Changing a minibinder against phosphoenolpyruvate guanylyltransferase

The target, phosphoenolpyruvate guanylyltransferase from Actinomycetota: MAAHDVGAVVPVKRLGYALGRLARTLDRPERRVLQSAMLGDVLAALAGSTRLGEIVVVTSDPRAGAVAESVGARTVPDHDPPQGINAAVSRGIDAIDAHSALVLVSDLPLITAADVDHLIAAAPDGDAAVLARSESGTGTNAMLLTPPDALVPQLGPDSLIHHCAQAAALGVPVEVVHHPGIALDVDTPEDLAELVRREPGGATGRALERLGIARGAAGAPG

The starting binder, 66 residues long: MKEDAIIFEKLMSQLENTDDPEEKIRLYRELKAVLRRMEEKTGFPSLNIVIDYFQRQEDELIKEMQ

In silico complex, binder last:
């Protein structure tokens, strides 16, 4: 697979309207800060890859669009009204012109450019899907699809299970991979606590400091 | 293959719509059986990850019922 034949697709909810399971811990402006920071680090990892052609962010939020443009990514409008993450991913896949699509969720603050390159390098020859599993082992945090429509996106609860079953039904070979930098998606208070323990760098690290919740912060609870 | 995928999705829908532990155990077993047929036809080792997941869910639920 040639390094420039992969297009990345990142679906992004309206800023401040993601991370709902953190609402008892972080208010909406605080969730917006964290969401935007994680998106920035995901996009920086993609932009740092030596194996990607283009990066498409699917969103209707101009603030997310501005983050995308800051790293040379292109925005594609989401549905209005939104029709869910899978519809957004499908729109992004339709917008790229590449041999493969790399679909990546935006709440992966530990991802690096090397993780992106390793995921792309895992692709077998021919039509296939490479699925990067979540920490729980049942979610899909990234998927590399060759061709880009090799699978219909089924992100959501138990998505790894659904994607594997779909691939089998279609005769599409699947490789399931685990990368520590991709496996932590930040959704729950437990995920946030783990993220804080990891002392992340980048925009996410700066956001945790700004929010007063970085590891060892004077304003941190307890 | 298409028939097994249809069966799989129907079983998943039924699993999502029941709270009855005995029905859940039956569904886990049926899901594993469908996935084993799909694995046999394709040889895709990734299906074993999914089969193992349902085995663990069944084992945990049986343990909770005791």
């Amino acid at each position: 697979m040639a390094a420039h034949d992969v297009g990345a697709v990142v679906p992004v909810k309206r800023l401040g309207y993601a991370l709902g399971r953190l609402a008892r811990t972080l208010d909406r402006p605080e969730r917006r800060v964290l969401q935007s920071a994680m998106l920035g680090d995901v996009l920086a990892a993609l932009a740092g890859s030596t194996r990607l052609g283009e990066i498409v962010v699917v969103t209707s939020d101009p603030r997310a669009g501005a983050v995308a443009e800051s790293v040379g990514a292109r925005t594609v409008p989401d549905h209005d009204p939104p029709q869910g993450i899978n519809a957004a991913v499908s729109r992004g896949i339709d917008a790229i012109d590449a041999h493969s699509a790399l679909v990546l969720v935006s709440d992966l603050p530990l991802i690096t450019a090397a993780d992106v390159d390793h995921l792309i390098a895992a692709a077998p020859d021919g039509d296939a899907a490479v699925l990067a599993r979540s920490e729980s082992g049942t979610g899909t945090n990234a998927m590399l699809l060759t061709p880009p429509d090799a699978l219909v996106p089924q992100l959501g609860p138990d998505s790894l299970i659904h994607h594997c079953a779909q691939a089998a039904a279609l005769g599409v070979p699947v490789e399931v991979v685990h990368h520590p930098g991709i496996a932590l998606d930040v959704d729950t208070p437990e995920d946030l606590a783990e993220l804080v323990r990891r002392e992340p760098g980048g925009a996410t690290g700066r956001a945790l400091e700004r929010l007063g919740i970085a590891r060892g912060a004077a304003g941190a609870p307890g | 293959m298409k028939e097994d995928a249809i069966i799989f999705e129907k079983l998943m829908s039924q699993l999502e719509n029941t709270d009855d532990p005995e029905e859940k155990i039956r569904l886990y077993r049926e899901l594993k059986a469908v996935l084993r047929r799909m694995e046999e036809k394709t040889g895709f080792p990734s299906l074993n990850i999914v089969i193992d997941y349902f085995q663990r869910q069944e084992d945990e639920l049986i343990k909770e019922m005791q």

The site centered on a target helix carrying I161, H162, C164, A165, A168 and A169, a largely nonpolar surface that continued through a loop into a strand bearing V174 and V176. Residues numbered above 100 belong to the target, and all others to the three-helix binder. Every structure and shift in binding described here was computed, and none was measured. Each round modified the baseline, meaning the best design so far.

Round 1 tried M1L+F44S. M1 touched A168, while F44, in a binder loop, lay across A168, G171, V172 and P173. The thing to know about this pair is that it left the predicted interaction about the same, so the baseline stayed. L1 reached A169, and S44 made no lasting contact. The ring was apparently dispensable here, unless the leucine compensated.

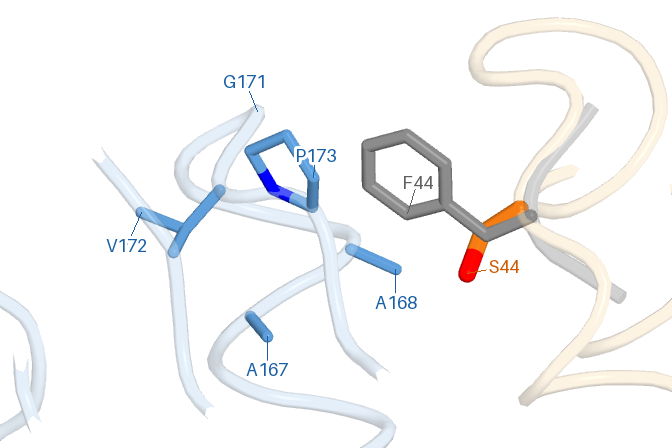
F44S beside A168 and G171 to P173, with the old side chain gray, the new one orange and target residues blue. Here and below, any dashes link polar atoms that lie close in one sampled model; a bond that most other predictions lack is treated as absent in the text.

Round 2 made E16Y in the first helix, where the glutamate only grazed H162. Versus the baseline, it was predicted to bind better, and it was kept. Y16 hydrogen bonded to D158 and H162 and rested against D158, while F8 gained contact with H162. Tyrosine probably helped by replacing a negative charge near the aspartate with a long-reaching hydrogen bond donor.

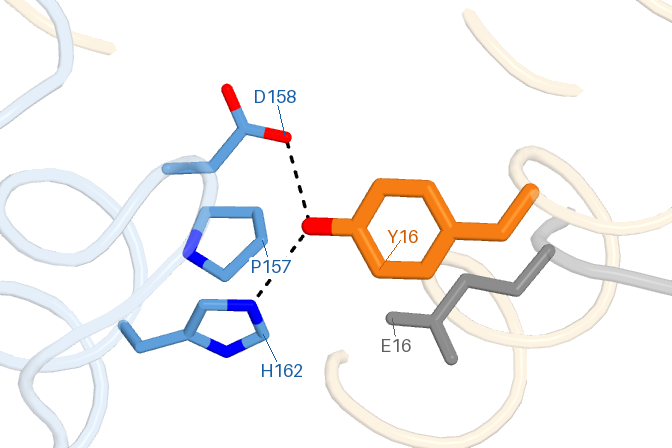
E16Y with target residues P157, D158 and H162.

Round 3 tried E9S+V50F. E9 hydrogen bonded to Q154 and H162, and V50, in the third helix, sat against I161 and C164. For the modelled complex, the pair was strongly affinity-reducing and was dropped. No reliable binding arrangement emerged. Serine may have been too short for those bonds, or phenylalanine too large for the valine's space.

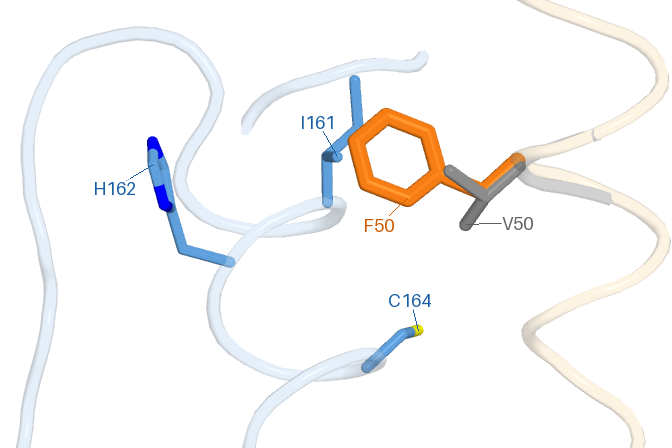
V50F laid onto the earlier design's pose, near I161, H162 and C164.

Round 4 altered the binder by F8L+T42Y. F8 had covered I161, H162 and A165, and T42, in the second helix, had touched A168. The predicted grip was loosened, and the baseline stood. The binder shifted, L8 and M12 lost H162, and Y42 found no stable partner. New contacts from A5 and E9 apparently did not make up for this, though either change could have been responsible.

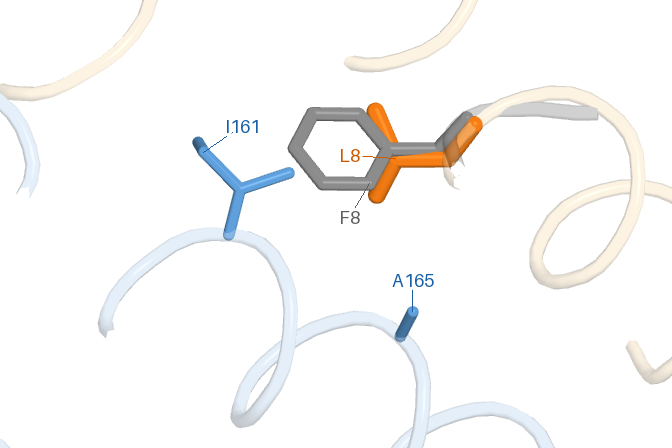
F8L near I161 and A165, with the old binder laid onto the new pose.

Round 5, E9L+S46L, replaced the glutamate bonded to Q154 and H162 and a third-helix serine resting on V174. The main point is that it greatly weakened the predicted interaction and was discarded. The binder could not be placed with confidence. A leucine side chain cannot hydrogen bond as E9 did, and at position 46 it may have crowded the target strand.

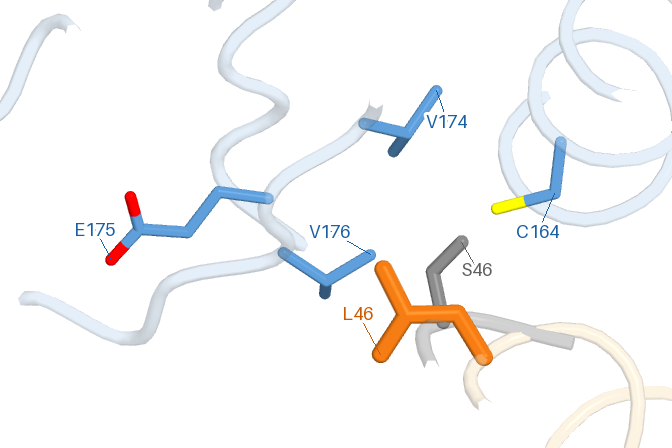
S46L with C164 and V174 to V176.

Round 6 tried Y16L+F44N, exchanging the tyrosine bonded to D158 and H162 and the ring lying over A168 and the target loop. Against the baseline, it was expected to bind far worse, and it was set aside. There was no trustworthy pose to inspect. Since losing F44 had been tolerated in round 1, suspicion fell on leucine at 16, asparagine in particular at 44, or the combined loss.

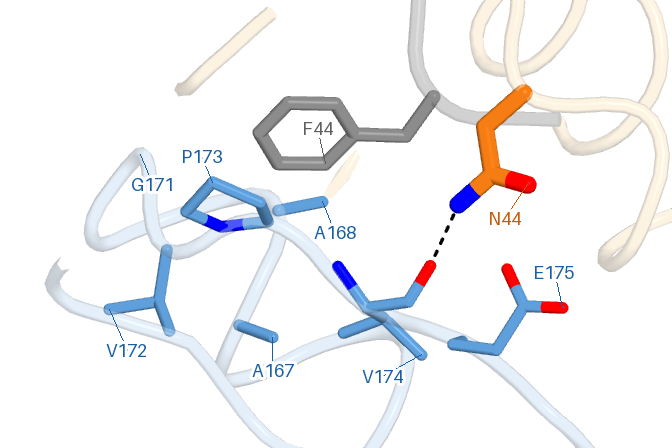
F44N near A167, A168 and G171 to E175.

Round 7 made M1L+Y53H. M1 touched A168 and A169, and Y53, in the third helix, leaned on T138 and I161. In the computed complex, the pair was affinity-enhancing and joined the baseline. Both new residues kept the same partners, and Y16 stopped packing against D158, so the contacts did not explain the gain.

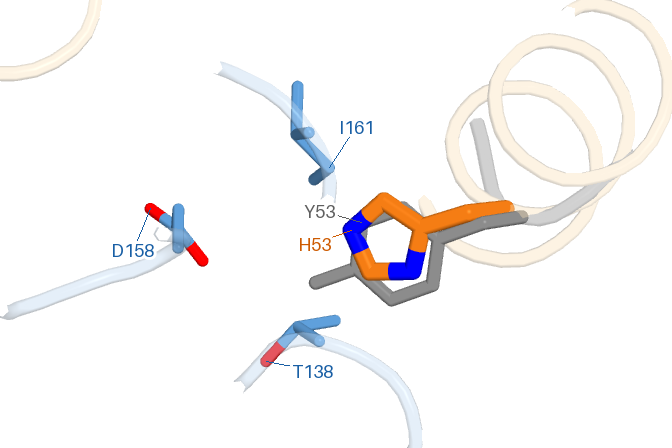
Y53H with T138, D158 and I161.

Round 8 altered the binder by E9P+I49K. E9 had bonded to H162, and I49, in the third helix, had met V176. The modelled grip was greatly loosened, and neither change survived. No dependable complex was predicted. Proline removed the carboxylate and may have distorted the first helix, while lysine brought a charge to a nonpolar contact.

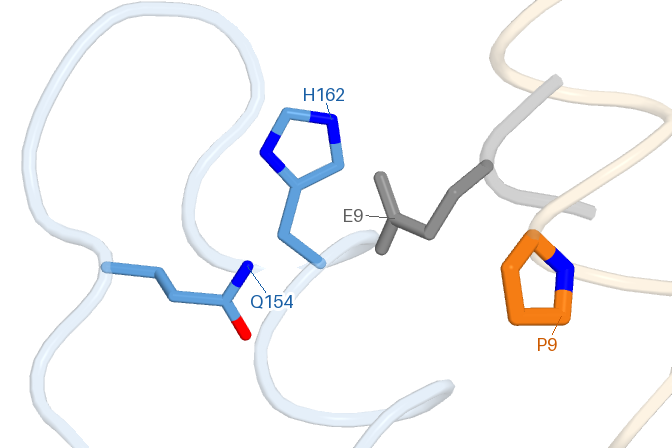
E9P beside Q154 and H162.

Round 9 tried F8L+F54M. Both rings touched I161, F54 from the third helix, and F8 also reached H162 and A165. What matters is that the pair weakened the predicted interaction, leaving the baseline in place. M54 still met I161, but L8 retained only A165, and L1 came away from the target, although E9 and M12 gained contacts. Both designs containing F8L had now fared worse, suggesting that leucine covered this surface less well, though it was never tested alone.

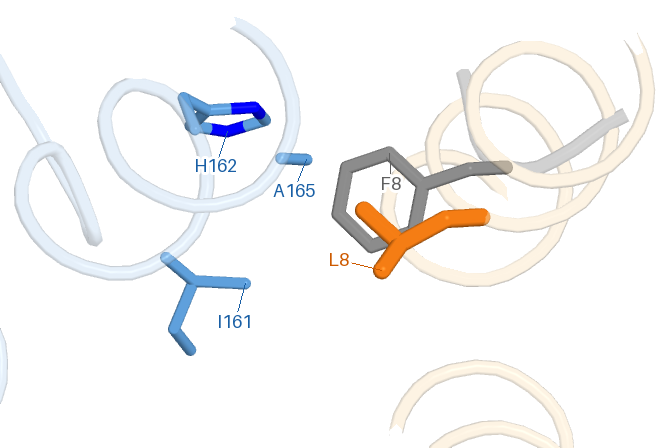
F8L with I161, H162 and A165.

Round 10 made the single change F8W, enlarging the ring that lay on I161, H162 and A165. Compared with the baseline, it was predicted to bind far worse and was rejected. Its placement on the target was uncertain. Taken with the leucine results, this suggested a space fitted to phenylalanine, with little room for tryptophan.

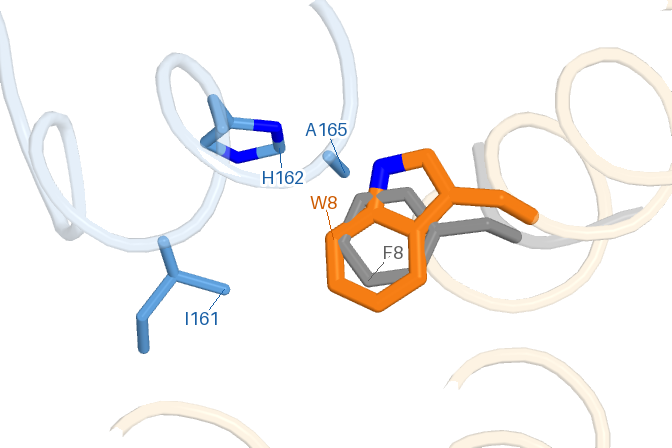
F8W with I161, H162 and A165.

Round 11 tried N17G+V50P. N17, in the first helix, had no regular target partner, and V50 touched I161 and C164. For the modelled complex, this pair was strongly affinity-enhancing and became the baseline. G17 stayed out of contact and P50 kept the valine's partners, so the contacts offered no explanation. Proline's compact ring may have fitted more snugly or adjusted the third helix, but the glycine could also have contributed.

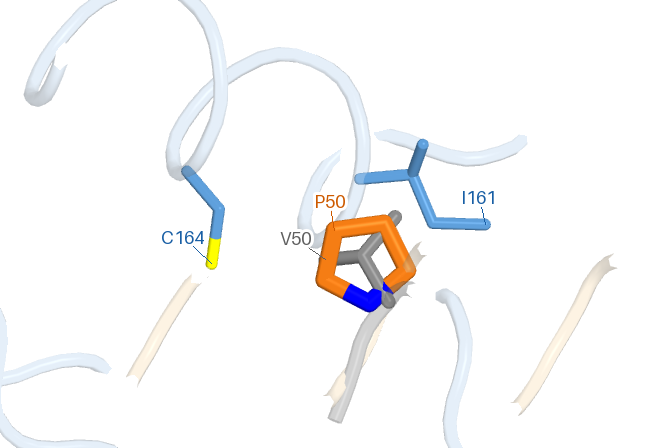
V50P beside I161 and C164.

Round 12 altered the binder by Q57M, at a third-helix position with no lasting target contact. The predicted grip was kept much as it was, and so was the baseline. M57 did not engage the target either, probably because it lay too far away.

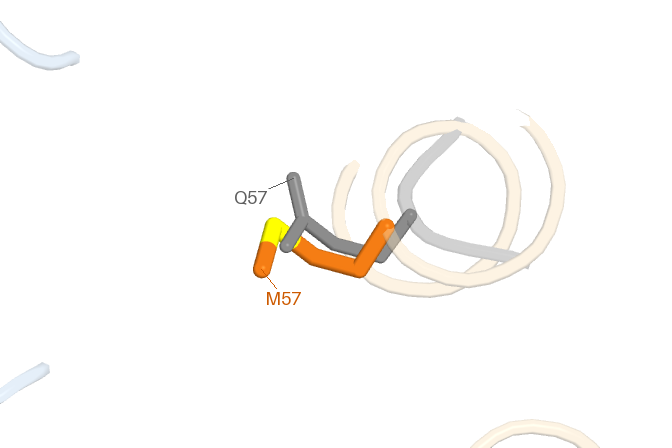
Q57M, with no target residue close enough to draw.

Round 13 tried L35Y+M38F in the second helix. L35 just brushed A165, and M38 rested on A165 and A169. The thing to note is that the pair left the computed interaction essentially alone and was not adopted. Y35 packed against I161, C164 and A165 and hydrogen bonded to the backbone of I161 and A165, while F38 met A165 and A168. Other contacts rearranged, with L1 losing A169 and L47 losing A168, so gains and losses may have cancelled.

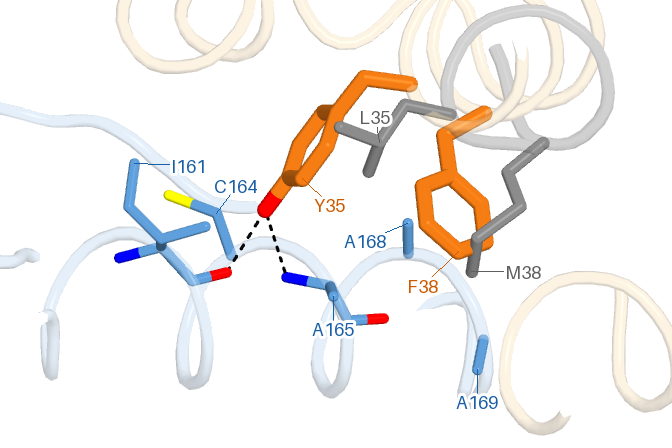
L35Y+M38F with I161, C164, A165, A168 and A169.

Round 14 made A5G+S46A. A5, in the first helix, skimmed A169, and S46 sat against V174. Versus the baseline, the pair was predicted to bind better and was carried forward. Both positions kept their partners, while M38 gained A168 and F44 gained V174. Alanine plausibly suited the nonpolar valine, and smaller side chains may have let neighbors settle closer, but the two changes were not separated.

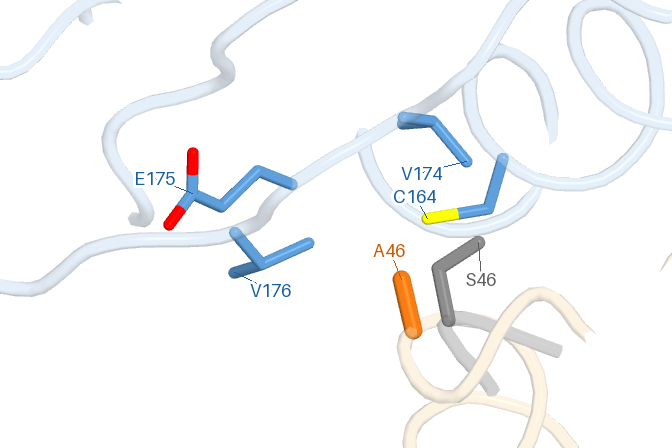
S46A with C164 and V174 to V176.

Round 15 tried L35F, at the leucine that lightly touched A165. In the predicted complex, the change was roughly affinity-neutral and was not kept. F35 lay against I161, C164 and A165, but E9 lost its hydrogen bonds to Q154 and H162, and M12 lost D158. As in round 13, a ring here seemed to add local contact at a cost elsewhere.

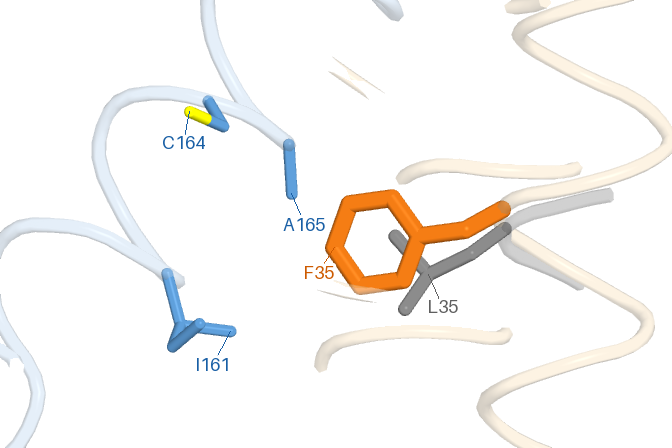
L35F with I161, C164 and A165.

The best design was therefore that of round 14, carrying M1L+A5G+E16Y+N17G+S46A+V50P+Y53H, and it was predicted to bind far better than the start.

Its sequence: LKEDGIIFEKLMSQLYGTDDPEEKIRLYRELKAVLRRMEEKTGFPALNIPIDHFQRQEDELIKEMQ

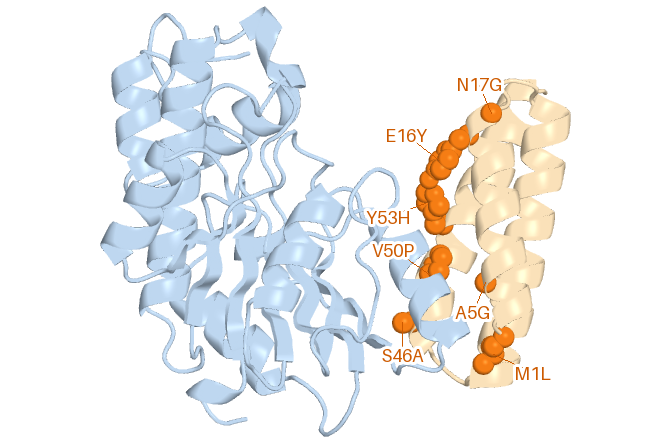
The whole final complex, with the target pale blue, the binder pale orange and side chains that differ from the start as orange spheres.

The predictions favored a closely fitted nonpolar face with hydrogen bonds along one edge. That face placed phenylalanine at position 8 over I161 and A165, gathered P50, H53 and F54 around I161, and covered A168 with M38, T42, F44 and L47. A small alanine at 46 and a nonpolar isoleucine at 49 met the strand valines. At the polar edge, the predictions favored glutamate at 9 for Q154 and H162, and tyrosine at 16 for D158 and H162, the only gain traced to a single change.

They argued against tryptophan at 8 and, less directly, leucine there. Every design replacing E9 fared far worse, although each also carried a second suspect: bulk at 46 or 50, or charge at 49. Those changes looked best avoided, as did removing Y16 and F44 together. Rings at 35 added contacts without improving predicted binding, so this target appeared to reward side chains sized to its surface that left the hydrogen bonds around H162 intact.